Q: Which surface of the target does the binder cover?

A: The target is a two-component system response regulator from Caulobacter vibrioides. The binder, a nanobody, covers two helices and their neighbouring loops, a largely nonpolar patch bordered by charged side chains. All structures and binding outcomes here come from computer prediction rather than measurement.

Q: Here is the target: MPPAVIAVIDDDALVRAAIASLIRSYDYQTIVFASAAEFLATPPEAVSCIVSDLQMPELTGLDLARALHAADGPPLILMTAHSTPSARQDAADAGVRAVLEKPLDPEVLVAVIRDAITDRA

And the starting nanobody, numbered sequentially rather than by an antibody scheme: QVQLQESGGGLVQAGGSLRLSCAASGIISGILAMAWYRQTPGKQRERIAIIVPGDKTDYVDSVKGRFTISRDDAKNTMYLQMNSLIPEDTAVYYCNLLIRRRGKFPNFWGRGTQVTVSS

Predicted starting complex, target first:
Amino acid sequence: MPPAVIAVIDDDALVRAAIASLIRSYDYQTIVFASAAEFLATPPEAVSCIVSDLQMPELTGLDLARALHAADGPPLILMTAHSTPSARQDAADAGVRAVLEKPLDPEVLVAVIRDAITDRA
Amino acid sequence: QVQLQESGGGLVQAGGSLRLSCAASGIISGILAMAWYRQTPGKQRERIAIIVPGDKTDYVDSVKGRFTISRDDAKNTMYLQMNSLIPEDTAVYYCNLLIRRRGKFPNFWGRGTQVTVSS
């Protein structure tokens, strides 16, 4: 069986590469994007889950989550350096599967990805 | 099926303005994004502006501050307001509609409209 494809979106190239490498170490495939707009220009045909930074220039991870929620898109997980109660509420309203604080715990990230993929109906 | 038709292109002097329109017809549901692309001869088509639900937008640096994408849901129409035009903006402009259907991301394209900016 081909491995699930995880999209990784973060405007910081070093963080993006590190997150993608971590996810690949658990036998997933990754496709990386520097922005929400870049993802929306060429979405992978078979994306199982999206891991996106919350704070990005122009289109935020929350803007992307809202667009995907309205269109019944793939599950999305947000990453952030600092979460606030309002950001967590906005994420929940946008159907975000989890909000993870950086620096990420690898086991937590992978568990959330696995749960998002298996809960997809 | 979904059809897109651009209008508003033409010849304009440098420093001038144009407003492009993209009218969408057919069965449209699951809109994820609407965008404008442009293409010069011999080069790949590039996305220059995108708008998503909630009227949130993103632009490439070369047009930021000069171009504005917008939409009118009542008319199923997207717009590109182009100000402070320069000869480098000369291109065929295409509108694009990205939707989400059955696990896929189909795109729909207009036929394009020529914009020519003379010095």
């Amino acid at each position: 069986m081909p491995p699930a494809v995880i999209a990784v979106i973060d405007d910081d190239a070093l963080v993006r590469a590190a997150i993608a490498s971590l996810i690949r170490s658990y036998d997933y495939q990754t496709i990386v994007f520097a922005s929400a707009a870049e993802f929306l220009a060429t979405p992978p045909e078979a994306v199982s889950c999206i891991v996106s930074d919350l704070q990005m220039p122009e289109l935020t991870g929350l803007d992307l989550a809202r667009a995907l929620h309205a269109a019944d898109g793939p599950p999305l997980i947000l990453m952030t350096a600092h979460s606030t109660p309002s950001a967590r509420q906005d994420a929940a309203d946008a159907g975000v599967r989890a909000v993870l604080e950086k620096p990420l715990d690898p086991e937590v990230l992978v568990a959330v990805i696995r749960d998002a993929i298996t809960d997809r109906a | 099926q979904v059809q897109l038709q651009e209008s508003g292109g033409g010849l304009v002097q440098a420093g001038g303005s144009l407003r492009l329109s993209c009218a969408a017809s057919g069965i449209i549901s699951g809109i994820l994004a609407m965008a404008w692309y442009r293409q010069t001869p011999g080069k790949q088509r590039e996305r220059i502006a995108i708008i998503v639900p909630g009227d949130k937008t993103d632009y490439v640096d070369s047009v930021k501050g000069r171009f504005t994408i917008s939409r009118d849901d009542a008319k199923n129409t997207m717009y590109l307001q182009m100000n402070s035009l320069i000869p480098e903006d000369t291109a065929v402009y295409y509108c694009n509609l990205l939707i989400r259907r059955r696990g896929k991301f189909p795109n729909f394209w207009g036929r394009g409209t020529q914009v020519t900016v003379s010095s």

For the first step, do D58S and L98N send predicted binding up, down or neither?

A: Up. In the binder's CDR2 loop, Asp58 sat near the like-charged Glu58 of the target; serine hydrogen-bonds to it instead. In CDR3, Asn98 trades leucine's packing on the target's Leu40 for a hydrogen bond to the Ala41 backbone. Either could help, and both enter the working design.

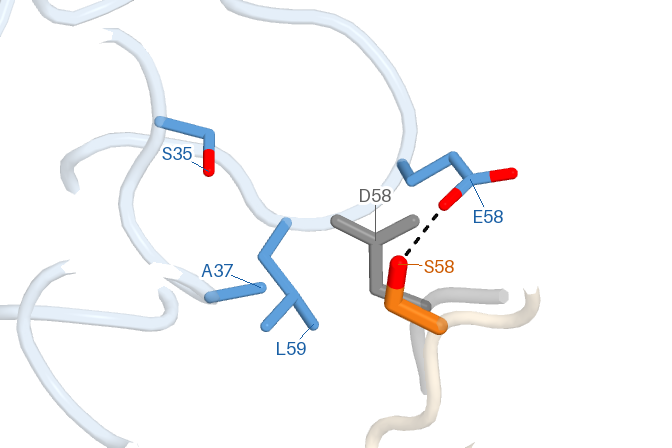
D58S near the target's Ala37, Glu58 and Leu59, with the old side chain gray, the new one orange and target residues blue. Here and below, any dashes link polar atoms that lie close in one sampled model; the description keeps to bonds found in a majority of the models.

Q: Are R100D and F105V, both in CDR3, harmful or helpful?

A: Very harmful, the prediction suggests. Arg100 lay along the target's Ala71, Gly73 and Pro74 and hydrogen-bonded to the Asp72 backbone; the short aspartate hardly reaches that loop. Val105 keeps the target's Pro43 and meets Glu45, but loses Pro74. Both edits are dropped.

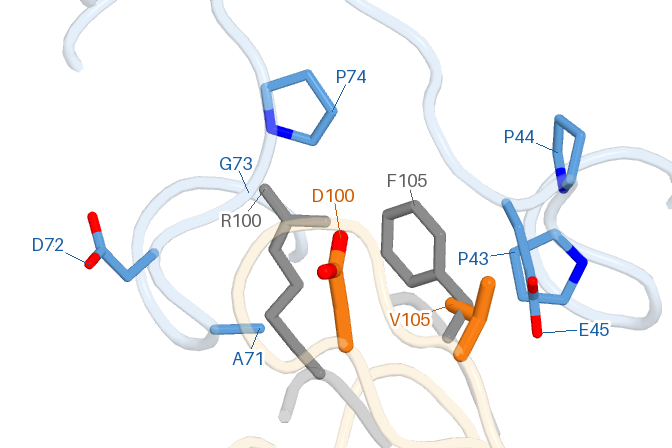
R100D and F105V with the target's Pro43, Glu45 and Ala71 to Pro74.

Q: Is modelled binding worse or better with L32H and G103H?

A: Much worse. Leu32, in CDR1, nestled against the target's Leu40, Pro43 and Leu68. The more polar histidine keeps only Leu40, probably a poor match for this greasy patch. His103, like the glycine before it, merely brushes the target's Glu45. Neither stays.

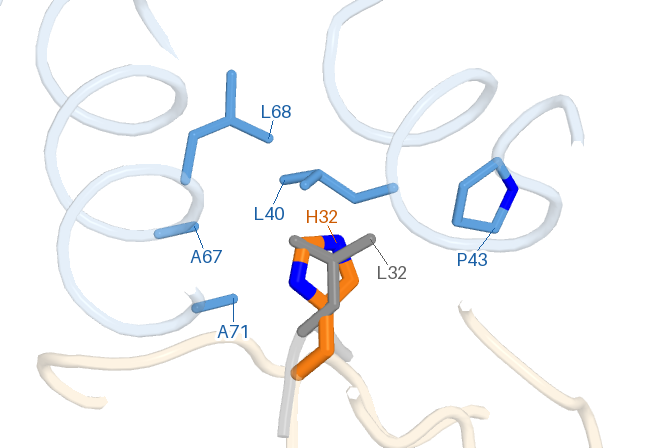
L32H with the target's Leu40, Pro43 and Leu68.

Q: Gain, loss or no change from L32M and Y59D?

A: A predicted loss. Met32 remains nonpolar, exchanging the target's Pro43 for Ala71. Asp59 replaces a marginal tyrosine contact with negative charge near the target's Glu58, so repulsion may contribute. The working design is unchanged.

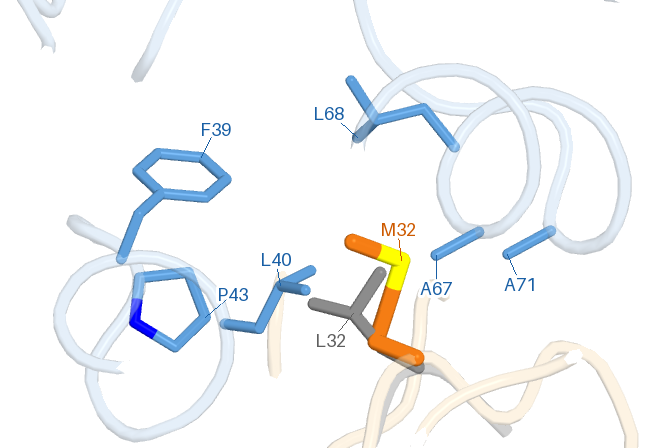
L32M with the target's Leu40, Pro43, Leu68 and Ala71.

Q: Which way do I50V and F105L shift predicted affinity?

A: Sharply downward, so both are discarded. Ile50 covered the target's Ala37, Leu40 and Ala41, and Phe105 covered Pro43 and Pro74. Smaller side chains might underfill these sites, but the variant cannot be placed reliably on the target, so its contacts are unknown.

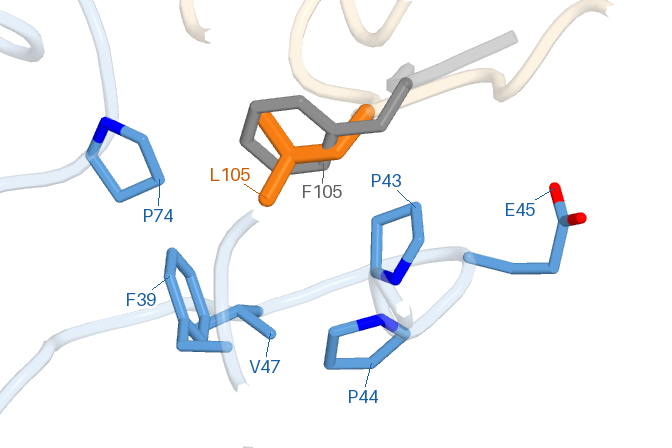
F105L with the target's Pro43 and Pro74.

Q: Any binding penalty from S58P and F105Y?

A: Yes, a large predicted one, again without a trustworthy bound arrangement. Proline lacks the hydroxyl Ser58 offers the target's Glu58, while tyrosine adds one to a ring resting on the target's prolines. Either could be responsible, and neither is kept.

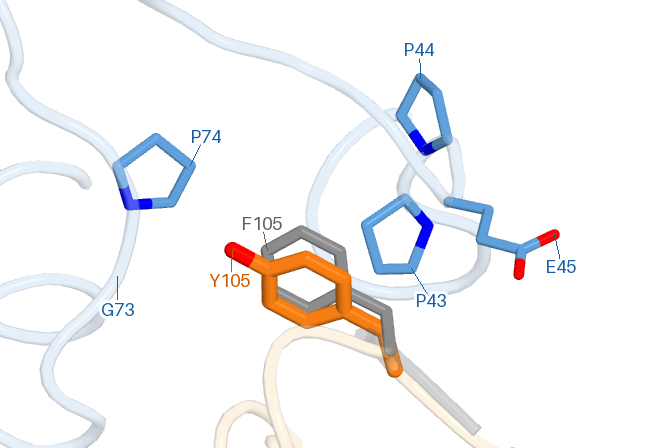
F105Y with the target's Pro43, Glu45 and Pro74.

Q: Up, down or flat with G30L, R100L and G103N?

A: Far down in the prediction, so all are dropped. Leu30 now presses on the target's Ala71, and Asn103 hydrogen-bonds to its Arg120. Leu100 preserves arginine's packing but loses the bond to the target's Asp72 backbone. That loss, or replacing flexible glycines, may outweigh the additions.

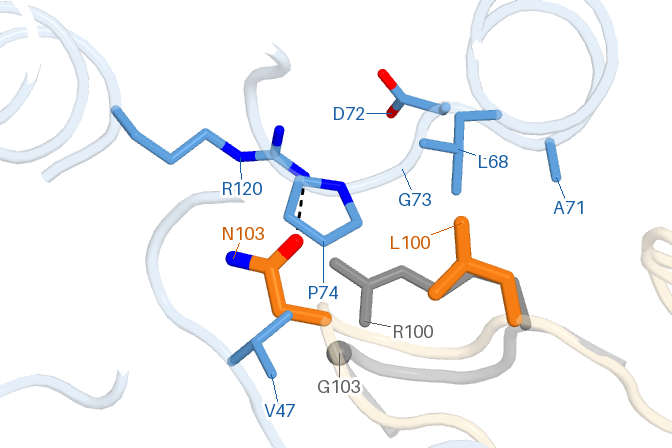
R100L and G103N with the target's Ala71 to Pro74 and Arg120.

Q: Do T57M and F105I harm or help?

A: They are predicted to harm considerably. Met57 only grazes the target's Leu59, as threonine did. Ile105 holds the target's Pro43 but not Pro74, suggesting that a branched side chain cannot span them as the ring does. Both are set aside.

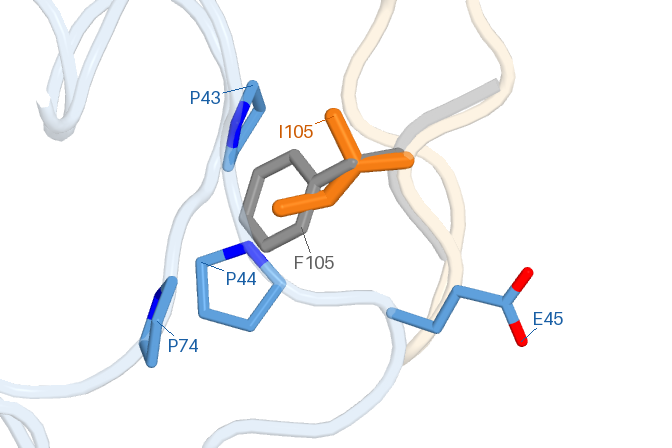
F105I with the target's Pro43 and Pro74.

Q: Worse or better with R100Y and N107S?

A: Better, by prediction, and both join the working design. Tyr100 lies against the target's Asp72, Gly73 and Pro74 and hydrogen-bonds to Arg120, plausibly a better partner for it than another arginine. The binder's Phe105 also gains the target's Phe39 and Ala46. Position 107 makes no lasting contact before or after, though an indirect effect is possible.

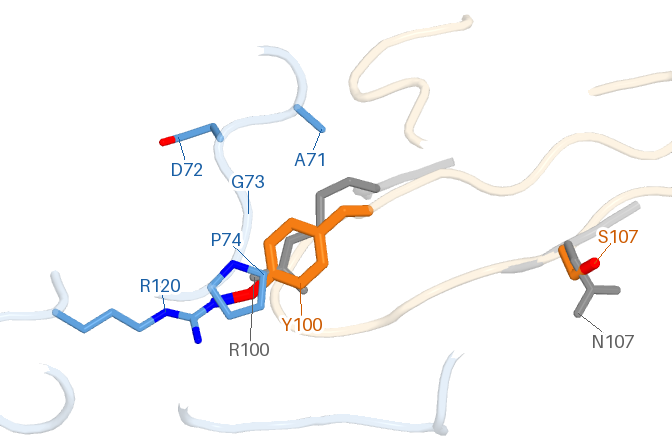
R100Y and N107S with the target's Asp72, Gly73, Pro74 and Arg120.

Q: Do K56R and F105Q bring a gain, a loss or no change?

A: A computed loss. Arg56 adds a salt bridge to the target's Asp63, which lysine simply leaned on, and a bond to the Glu58 backbone. But polar Gln105 only skims the patch phenylalanine filled, and the binder's Lys104 loses its salt bridge with the target's Glu45, which may cost more. Neither carries forward.

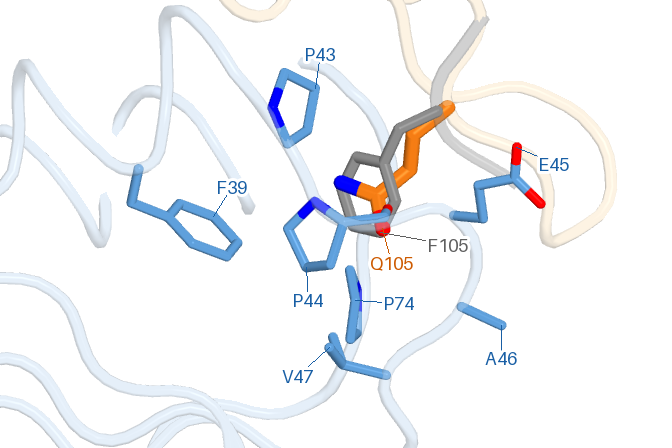
F105Q with the target's Phe39, Pro43, Val47 and Pro74.

Q: In which direction do P53A, N98S and F105Y move affinity?

A: Affinity is expected to drop steeply. Ala53 keeps the target's Ala67 but loses Ala70, while Ser98 preserves asparagine's bonds to the target's backbone. Tyr105 loses the target's Phe39 and Ala46, and the binder's Lys104 salt bridge goes too. All three are dropped.

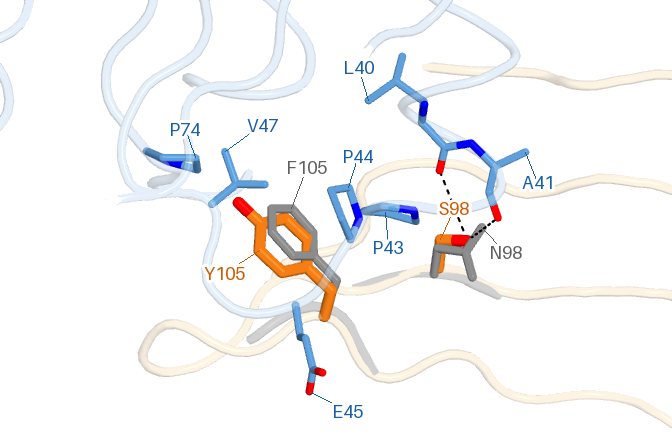
F105Y and N98S with the target's Leu40, Ala41, Pro43 and Pro74.

Q: Is there a penalty for P53L with F105Y?

A: Yes, a predicted penalty, so neither stays. Leu53 exchanges the target's Ala70 for Arg66. Tyr105 packs against just the target's Pro43 and Pro44, and the binder's Lys104 bridge breaks again. The hydroxyl may displace the ring, although tyrosine is never tested alone.

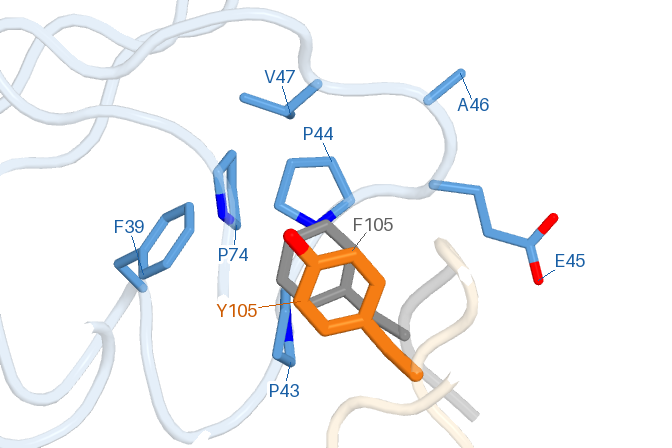
F105Y with the target's Phe39, Pro43, Pro44 and Pro74.

Q: Up, down or flat for V52T and K56V?

A: About flat, as modelled. Thr52 loosens valine's hold on the target's Leu40 and Leu59, while Val56 picks up Leu59 and retains Asp63. These changes may offset each other, and the working design stands.

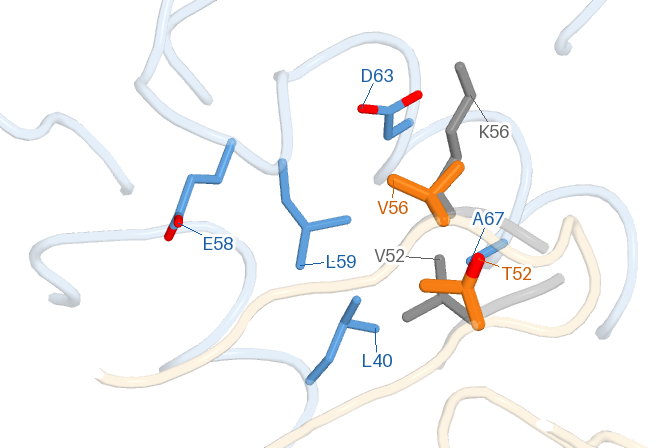
K56V and V52T with the target's Leu40, Leu59 and Asp63.

Q: Are L32W and T57Y harmful or helpful?

A: Very harmful, in the prediction. Trp32 retains leucine's partners and adds the target's Phe39, but the binder's Phe105 loses the target's Ala46, so crowding is conceivable. Tyr57 remains at the fringe of the target's Leu59. The pair is discarded.

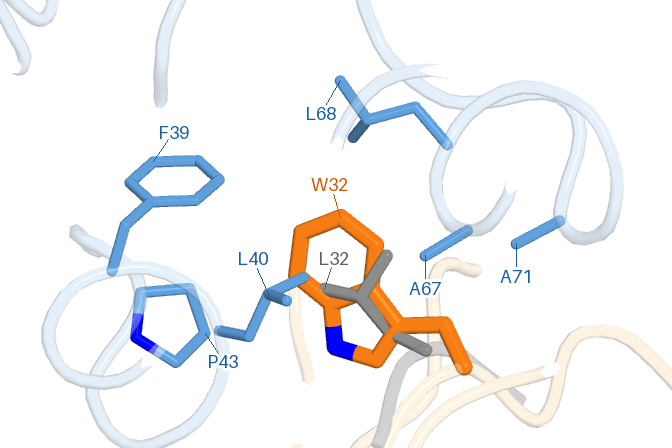
L32W with the target's Phe39, Leu40, Leu68 and Ala71.

Q: Is binding worse or better with K56H and T57I?

A: Predicted worse, so neither is kept. His56 adds a hydrogen bond to the target's Asp63, and Ile57 only brushes its Glu58 and Leu59. These contacts do not explain the decline.

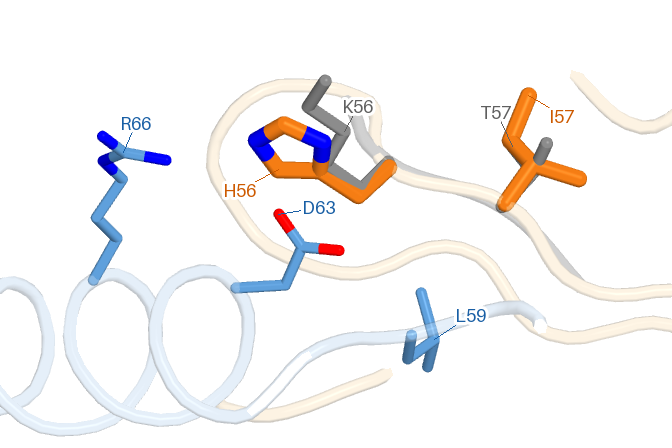
K56H and T57I with the target's Leu59, Asp63 and Arg66.

Q: Gain, loss or no change from G54D, T57Y and P106L?

A: A predicted gain, and all three enter the working design. The cause is unclear: Asp54 brings like charge near the target's Asp63, Tyr57 stays peripheral, and Leu106, like proline, has no lasting contact. However, the binder's Phe105 gains the target's Pro44 and a backbone-to-backbone hydrogen bond with Glu45. Removing the adjacent proline may let CDR3 settle closer.

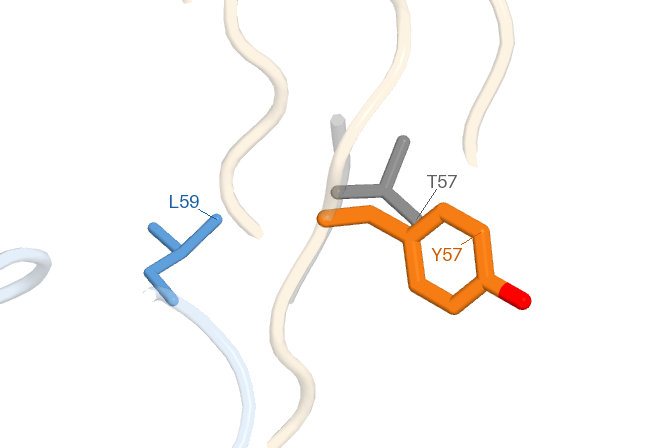
T57Y with the target's Leu59.

Q: Which way do Y57K and G103A shift affinity?

A: Neither way; predicted affinity is about unchanged. Before and after, position 57 only skims the target's Glu58 and Leu59, and position 103 its Glu45, Ala46 and Arg120. Such light contact may explain the tolerance. Neither edit is adopted.

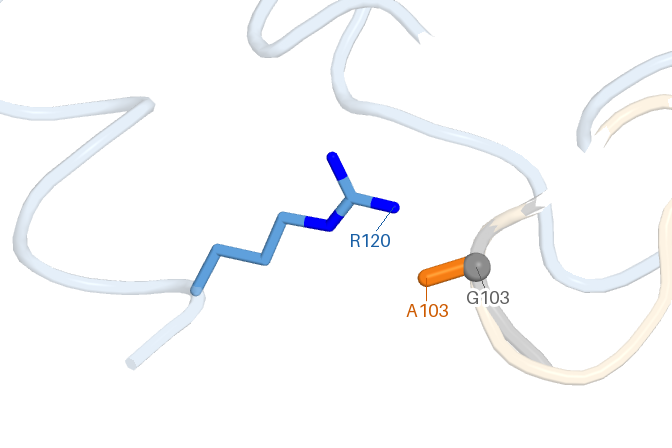
G103A with the target's Arg120.

Q: Any penalty from A33M and Y100R?

A: Yes, a large one is predicted. Arg100 regains its bond to the target's Asp72 backbone but forfeits tyrosine's bond to Arg120. The bulkier Met33 packs on the target's Leu40 and Ala41, apparently displacing the binder's Ile50 from both. Both edits are dropped.

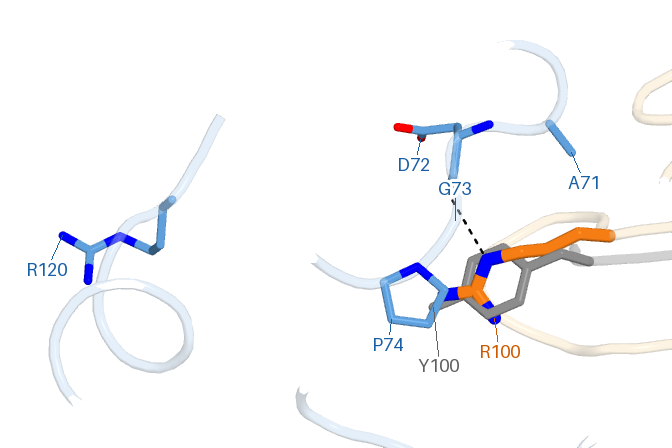
Y100R with the target's Asp72, Gly73, Pro74 and Arg120.

Q: Which design is best overall?

A: The one carrying G54D, T57Y, D58S, L98N, R100Y, P106L and N107S. It is predicted to bind far better than the start, with a confidently modelled interface.

Its sequence is: QVQLQESGGGLVQAGGSLRLSCAASGIISGILAMAWYRQTPGKQRERIAIIVPDDKYSYVDSVKGRFTISRDDAKNTMYLQMNSLIPEDTAVYYCNLNIYRRGKFLSFWGRGTQVTVSS

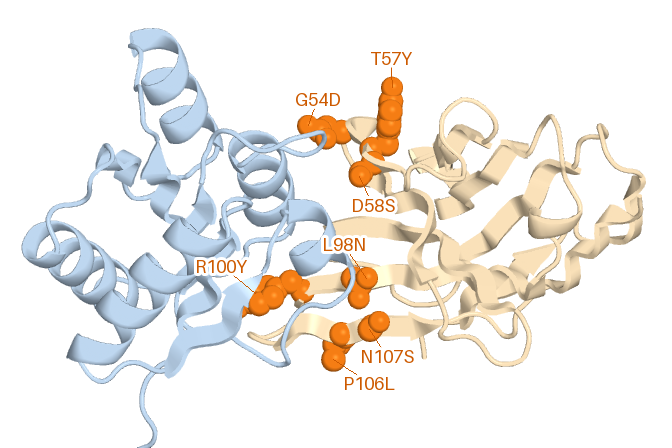
The whole final complex, with the target pale blue, the binder pale orange and side chains that differ from the start as orange spheres.

Q: What does this target want from a binder?

A: Edits came in groups, so individual preferences are inferred. The predictions favor a closely fitted nonpolar core: the binder's Leu32 and Ile50 around the target's Leu40, and Phe105 across its Phe39, Pro43 and Pro74.

Around that core, they favor neutral hydrogen-bonding residues: the binder's Ser58 facing the target's Glu58, Asn98 at the Leu40 and Ala41 backbone, and Tyr100 reaching Arg120. The binder's Lys64 and Lys104 supply salt bridges to the target's Glu58 and Glu45.

They argue against replacing the binder's Phe105 or Leu32, since every variant doing so fares worse, and against adding bulk at its position 33 or placing acids beside the target's Glu58. Extra contacts alone do not ensure better predicted binding.